Our target is a PPOX class F420-dependent oxidoreductase, with this sequence: MASDQFDPHALLAGSRIGVLATIKSDGLPQLSPVTPFYDQDKSIIYVSMTHGRAKTANLRRDPRAALEVTSSDGRSWATAEGSVTLTGPGTDPNSPEVEALVDYYRGAAGEHPDWQEYRAVMVSDRRVLMALKIERVYGEKLG

Our starting nanobody, numbered sequentially along its chain, is: QVQLQESGGGLVQPGGSLRLSCAASGTEVIPRESGWYRQAPGKERELVASIDLDGITDYAESVEGRFTISRDNVKNTLYLQMNSLKPEDTAMYYCRDFEFPSWGQGTQVTVSS

Every structure and outcome here is a computed prediction rather than a measurement.

We begin with T27Q, P31E and S34L in CDR1, which together boost predicted affinity. None of the old residues holds a steady contact. Now Gln27 rests against the target's Arg16, while Glu31 forms a salt bridge with that arginine and packs against neighboring Ile17. Leu34 makes no lasting contact, so engaging this target loop probably explains the gain. This variant becomes the parent, the design we build on.

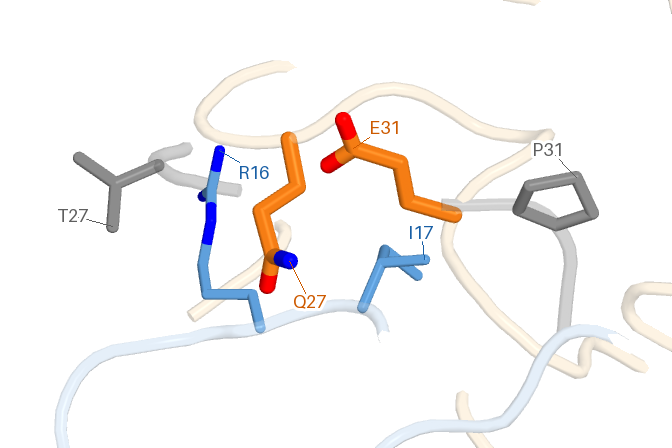
P31E and T27Q are shown near target Arg16 and Ile17, with old side chains gray, new ones orange and target residues blue. Each close-up shows one of several predicted models, with close polar atoms joined by dashes; a bond that most other predictions lack is treated as absent in the text.

Here's what R96Y, E99A and F100L do in CDR3: they sharply lower predicted affinity. In the parent, Arg96 pairs with target Asp125, Glu99 hydrogen-bonds to target Tyr104, and Phe100 lies against target Tyr105 and Ala109. The variant has no reliable placement, and we cannot separate the effects of removing the charges and the ring.

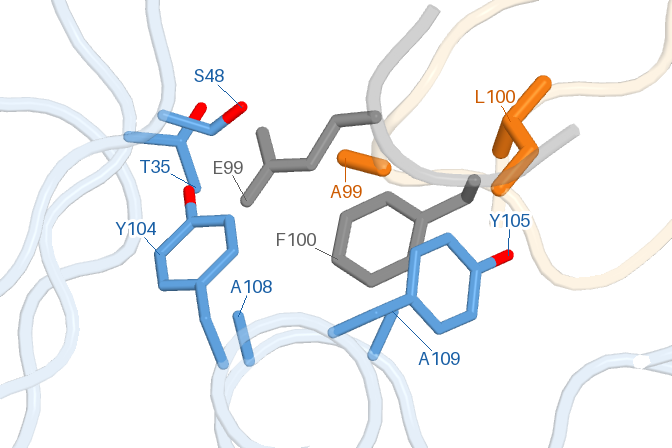
E99A and F100L are shown with target Ser48, Tyr104, Tyr105 and Ala109.

For Q27W and E33D in CDR1, the affinity prediction is a steep decline from the parent. Gln27 had leaned on target Arg16, and Glu33 had reached target Thr50 and Arg127. Aspartate may be too short, or tryptophan too bulky, but the modelled complex is too uncertain to tell.

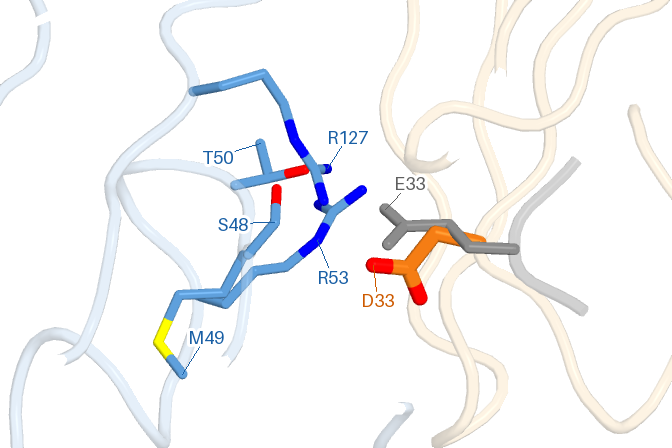
E33D is shown with target Thr50, Arg53 and Arg127.

With E31K in CDR1 and P101I in CDR3, predicted affinity sinks below the parent's. Pro101 had nestled against target Tyr118 and Met122, and the new contacts are unclear. Lysine at 31 would face the target's positive Arg16, making repulsion a reasonable suspect.

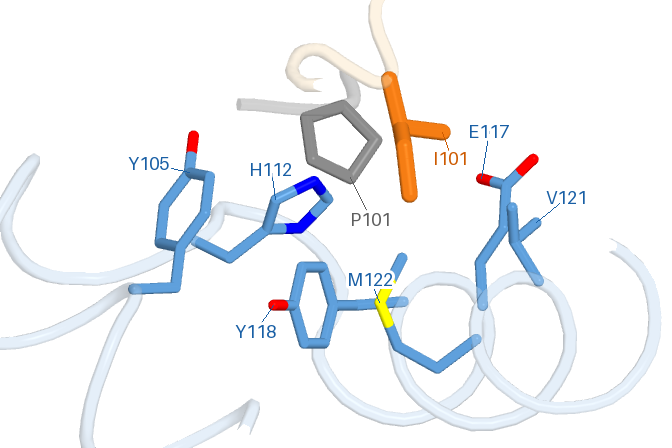
P101I is shown among target His112, Tyr118, Val121 and Met122.

The E28K and P101V mutations improve predicted affinity. Position 28, in CDR1, has no steady contact before or after. Val101 keeps the backbone hydrogen bond to target His112 and fits against that histidine, Tyr118 and Val121, a patch that may suit a compact hydrophobic side chain. Elsewhere, the binder's Glu33 gains a salt bridge to target Arg53. We carry both mutations forward.

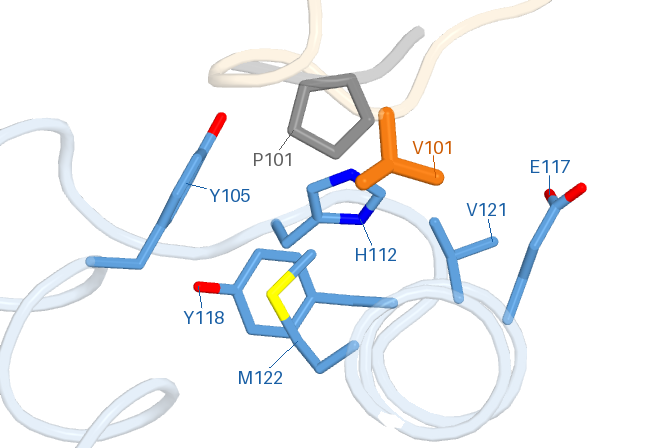
P101V is shown among target His112, Tyr118, Val121 and Met122.

What do Q27S and E33F do to this binder? They greatly lower predicted affinity, leaving no dependable bound arrangement. Gln27 only grazed target Arg16, whereas Glu33 bonded to target Thr50, Arg53 and Arg127. Phenylalanine cannot replace those polar interactions, which is the likelier problem.

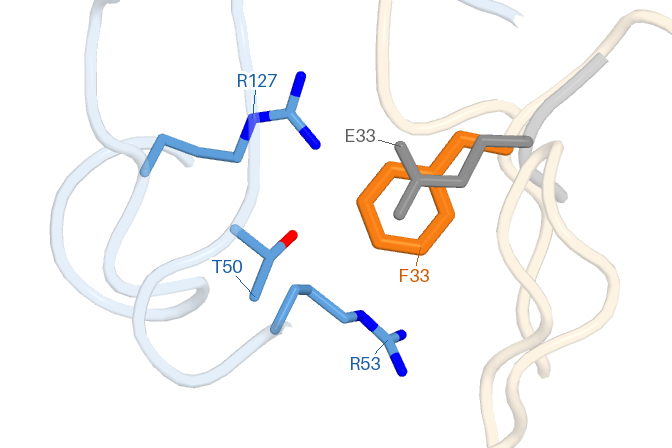
E33F is shown with target Thr50, Arg53 and Arg127.

For E31R in CDR1 with D54N in CDR2, the computed verdict is a large decline in affinity. Asp54 had rested on target Pro33. We cannot place this variant with confidence, but once again a positive residue replaces the glutamate that paired with target Arg16.

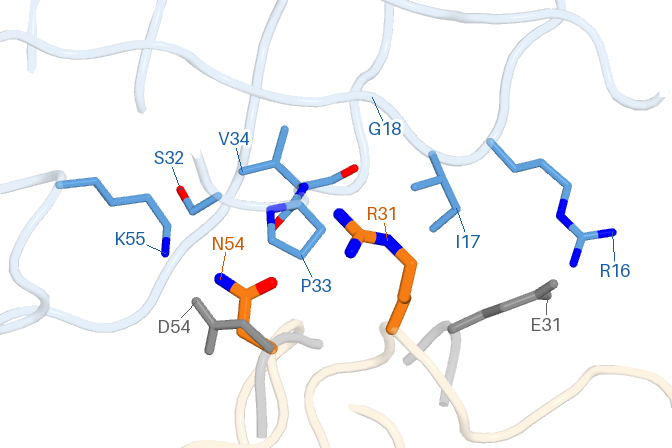
D54N and E31R are laid onto the parent's pose, near target Arg16, Ile17 and Pro33.

The variant with E33L in CDR1 and D58Q in CDR2 is expected to fall far below the parent in affinity. Its position on the target is unresolved. Since Asp58 only brushed target Arg53, the more plausible cost is putting a hydrophobic leucine where Glu33 met the target's arginines.

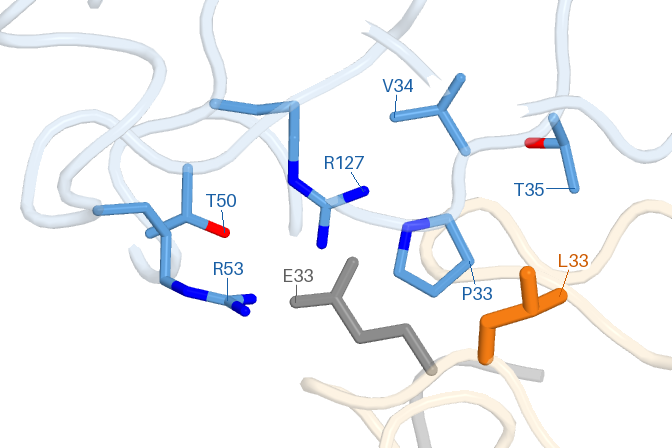
E33L is shown with target Thr35, Thr50, Arg53 and Arg127.

The D52R, R96L and V101L mutations severely compromise predicted affinity. They reverse the CDR2 charge that paired with target Arg53, remove the CDR3 charge that paired with target Asp125, and enlarge the side chain beside target Tyr118. Any of these could matter, and no trustworthy complex emerges to distinguish them.

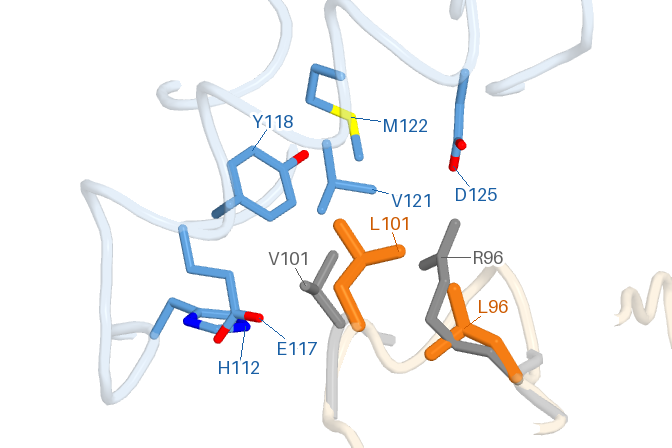
V101L and R96L are laid onto the parent's pose, near target Tyr118, Val121 and Asp125.

Here's what Q27T and E99V do: they leave predicted affinity about unchanged. Thr27 skims target Arg16, as glutamine did. Val99 gives up the hydrogen bond to target Tyr104 for glancing contacts, and the binder's Glu33 loses its bridge to target Arg53. Apparently neither interaction is essential here. We keep the parent.

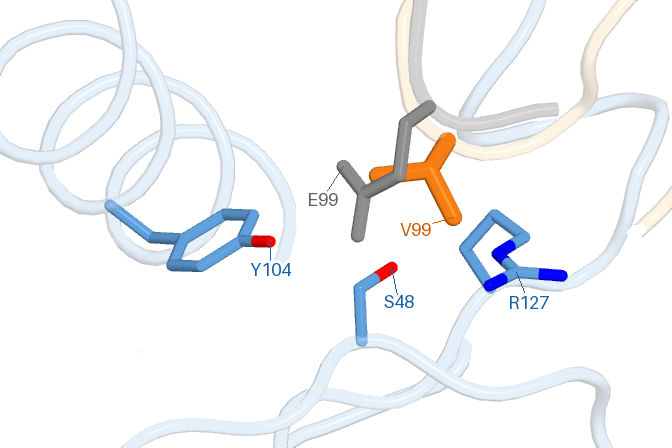
E99V is shown with target Ser48, Tyr104 and Arg127.

For R96E with E99V, the affinity prediction is a decline from the parent. Val99 now touches target Thr35, while Glu96 puts a negative charge beside target Asp125, where arginine made a salt bridge. Because E99V was tolerated in the previous variant, the charge reversal is the likelier cause.

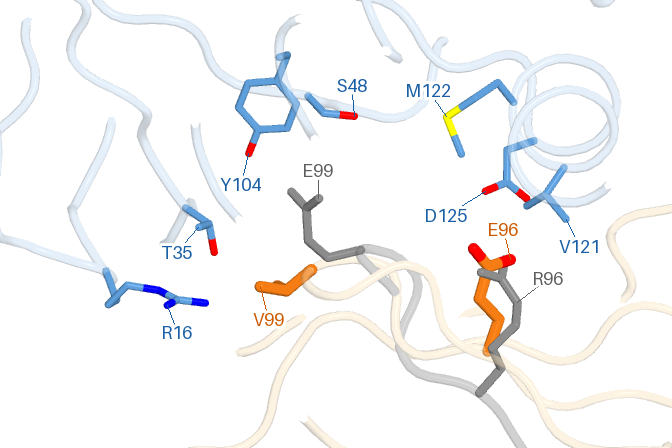
E99V and R96E are shown with target Thr35, Tyr104 and Asp125.

With S50N in CDR2 and R96K in CDR3, modelled affinity rises above the parent's. Asn50 hydrogen-bonds to target Arg53, which serine scarcely reached, and Lys96 preserves the bridge to target Asp125. The binder's Gln1 also gains a hydrogen bond to target Tyr105. These gains may outweigh the loss of Arg45's bridge to target Glu117 and Val101's contacts with target His112. This is our new parent.

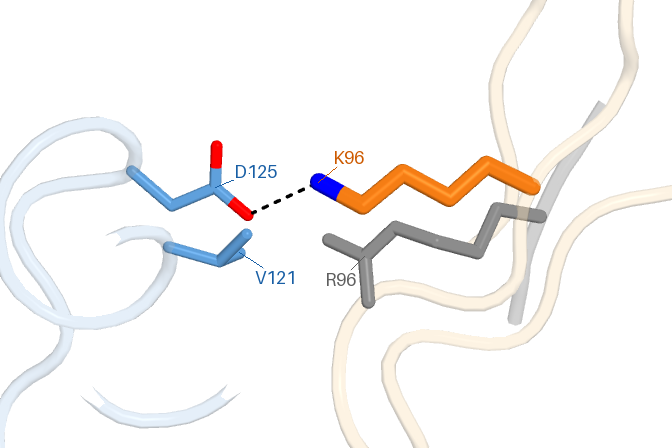
R96K is shown beside target Val121 and Asp125.

The K96R and F98N mutations in CDR3 strongly boost predicted affinity. Arg96 keeps the bridge to target Asp125. Phe98 had pressed against that aspartate, whereas Asn98 only brushes it and target Arg127, so a small polar residue may suit these charged surroundings better.

Elsewhere, the binder's Val101 recovers its backbone bond to target His112, and Glu31 and Glu99 add packing against target Arg16 and Ser48, respectively. But Glu33 lets go of target Thr50 and Arg53, and framework Tyr37 loses its bond to target Asp125. The contacts don't fully explain so large a gain, and neither mutation can take sole credit. Both go into the parent.

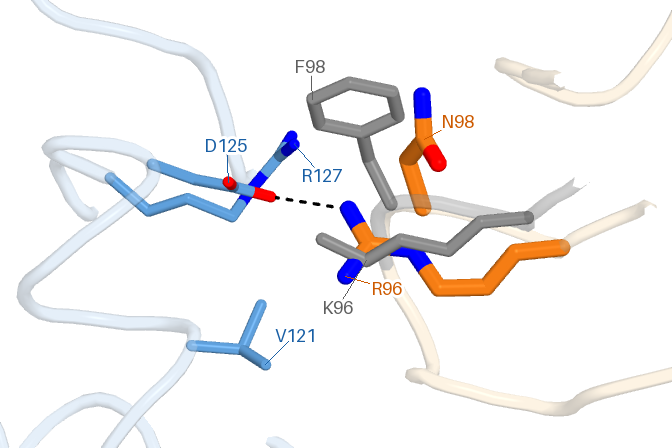
F98N and K96R are shown with target Val121, Asp125 and Arg127.

Here's what E31D, E99L and V101P do: they lower predicted affinity substantially. Asp31 still touches target Ile17 but loses the Arg16 salt bridge and the backbone bond to target Thr35, suggesting that reach matters as well as charge. Leu99 trades target Tyr104 for Thr35. Pro101 keeps its backbone bond to target His112, although the binder's Phe100 loses its own.

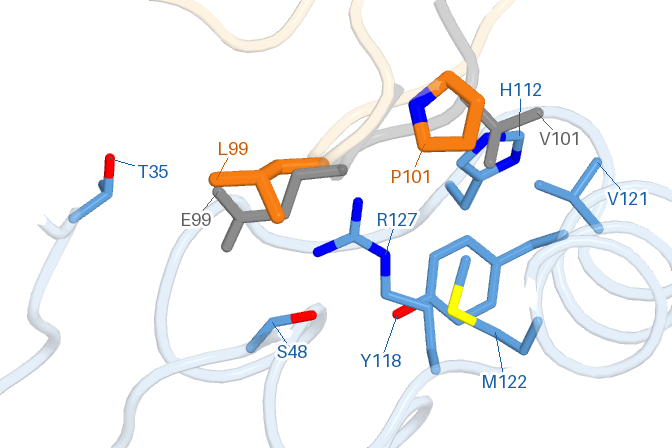
V101P and E99L are shown with target Thr35, Ser48, His112 and Tyr118.

The variant with L53K in CDR2 and V101W in CDR3 is predicted to sink far below the parent in affinity. Leu53 had covered the target's hydrophobic Ile17, Pro33 and Val34, an unlikely home for lysine. Tryptophan may crowd the target helix carrying Tyr118 and Val121. Without a credible bound structure, both ideas remain inferences.

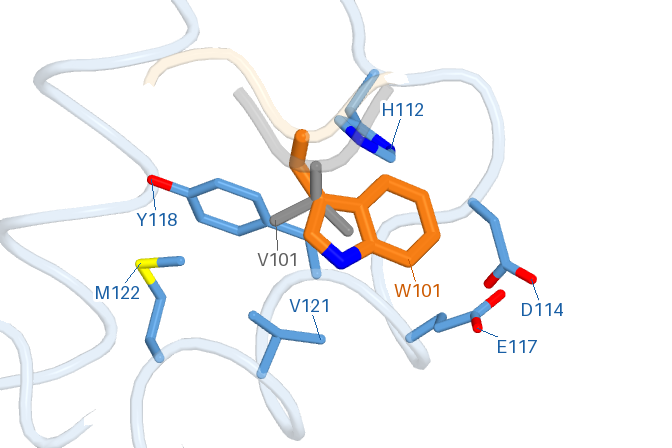
V101W is shown among target His112, Glu117, Tyr118 and Val121.

Our best design is therefore the parent made by K96R and F98N, with predicted affinity far above the starting nanobody's. It carries T27Q, E28K, P31E, S34L, S50N, F98N and P101V, with the original Arg96 restored, and its interface is confidently modelled.

Its sequence is: QVQLQESGGGLVQPGGSLRLSCAASGQKVIERELGWYRQAPGKERELVANIDLDGITDYAESVEGRFTISRDNVKNTLYLQMNSLKPEDTAMYYCRDNEFVSWGQGTQVTVSS

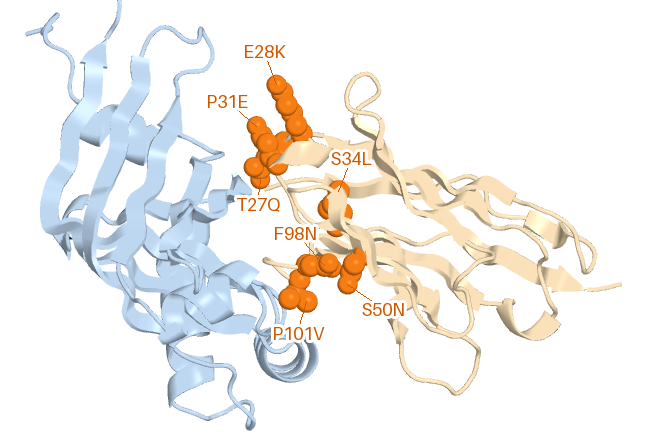
The whole complex shows the target in pale blue and the binder in pale orange, with side chains that differ from the start as orange spheres.

So what does this target want? The predictions favor matched charges: the binder's Glu31, Glu33 and Asp52 facing the target's Arg16, Arg127 and Arg53, respectively, and a positive residue at 96, arginine in the best design, facing target Asp125.

They also favor hydrophobic packing, with Leu53 on target Ile17, Pro33 and Val34, Phe100 on target Tyr105 and Ala109, and a compact Val101 against target Tyr118 and Val121. The CDR3 backbone bonds to target His112, and framework Trp103 to target Glu117. Small, polar asparagine appears to suit binder position 98, while 99 can tolerate valine in place of glutamate.

In the binder, the predictions argue against shortening or replacing the glutamates at 31 and 33, losing the positive charge at 96, adding one at 52 or 53, and going larger than valine at 101. Those mutations all came with others, so each warning is an inference from combined changes.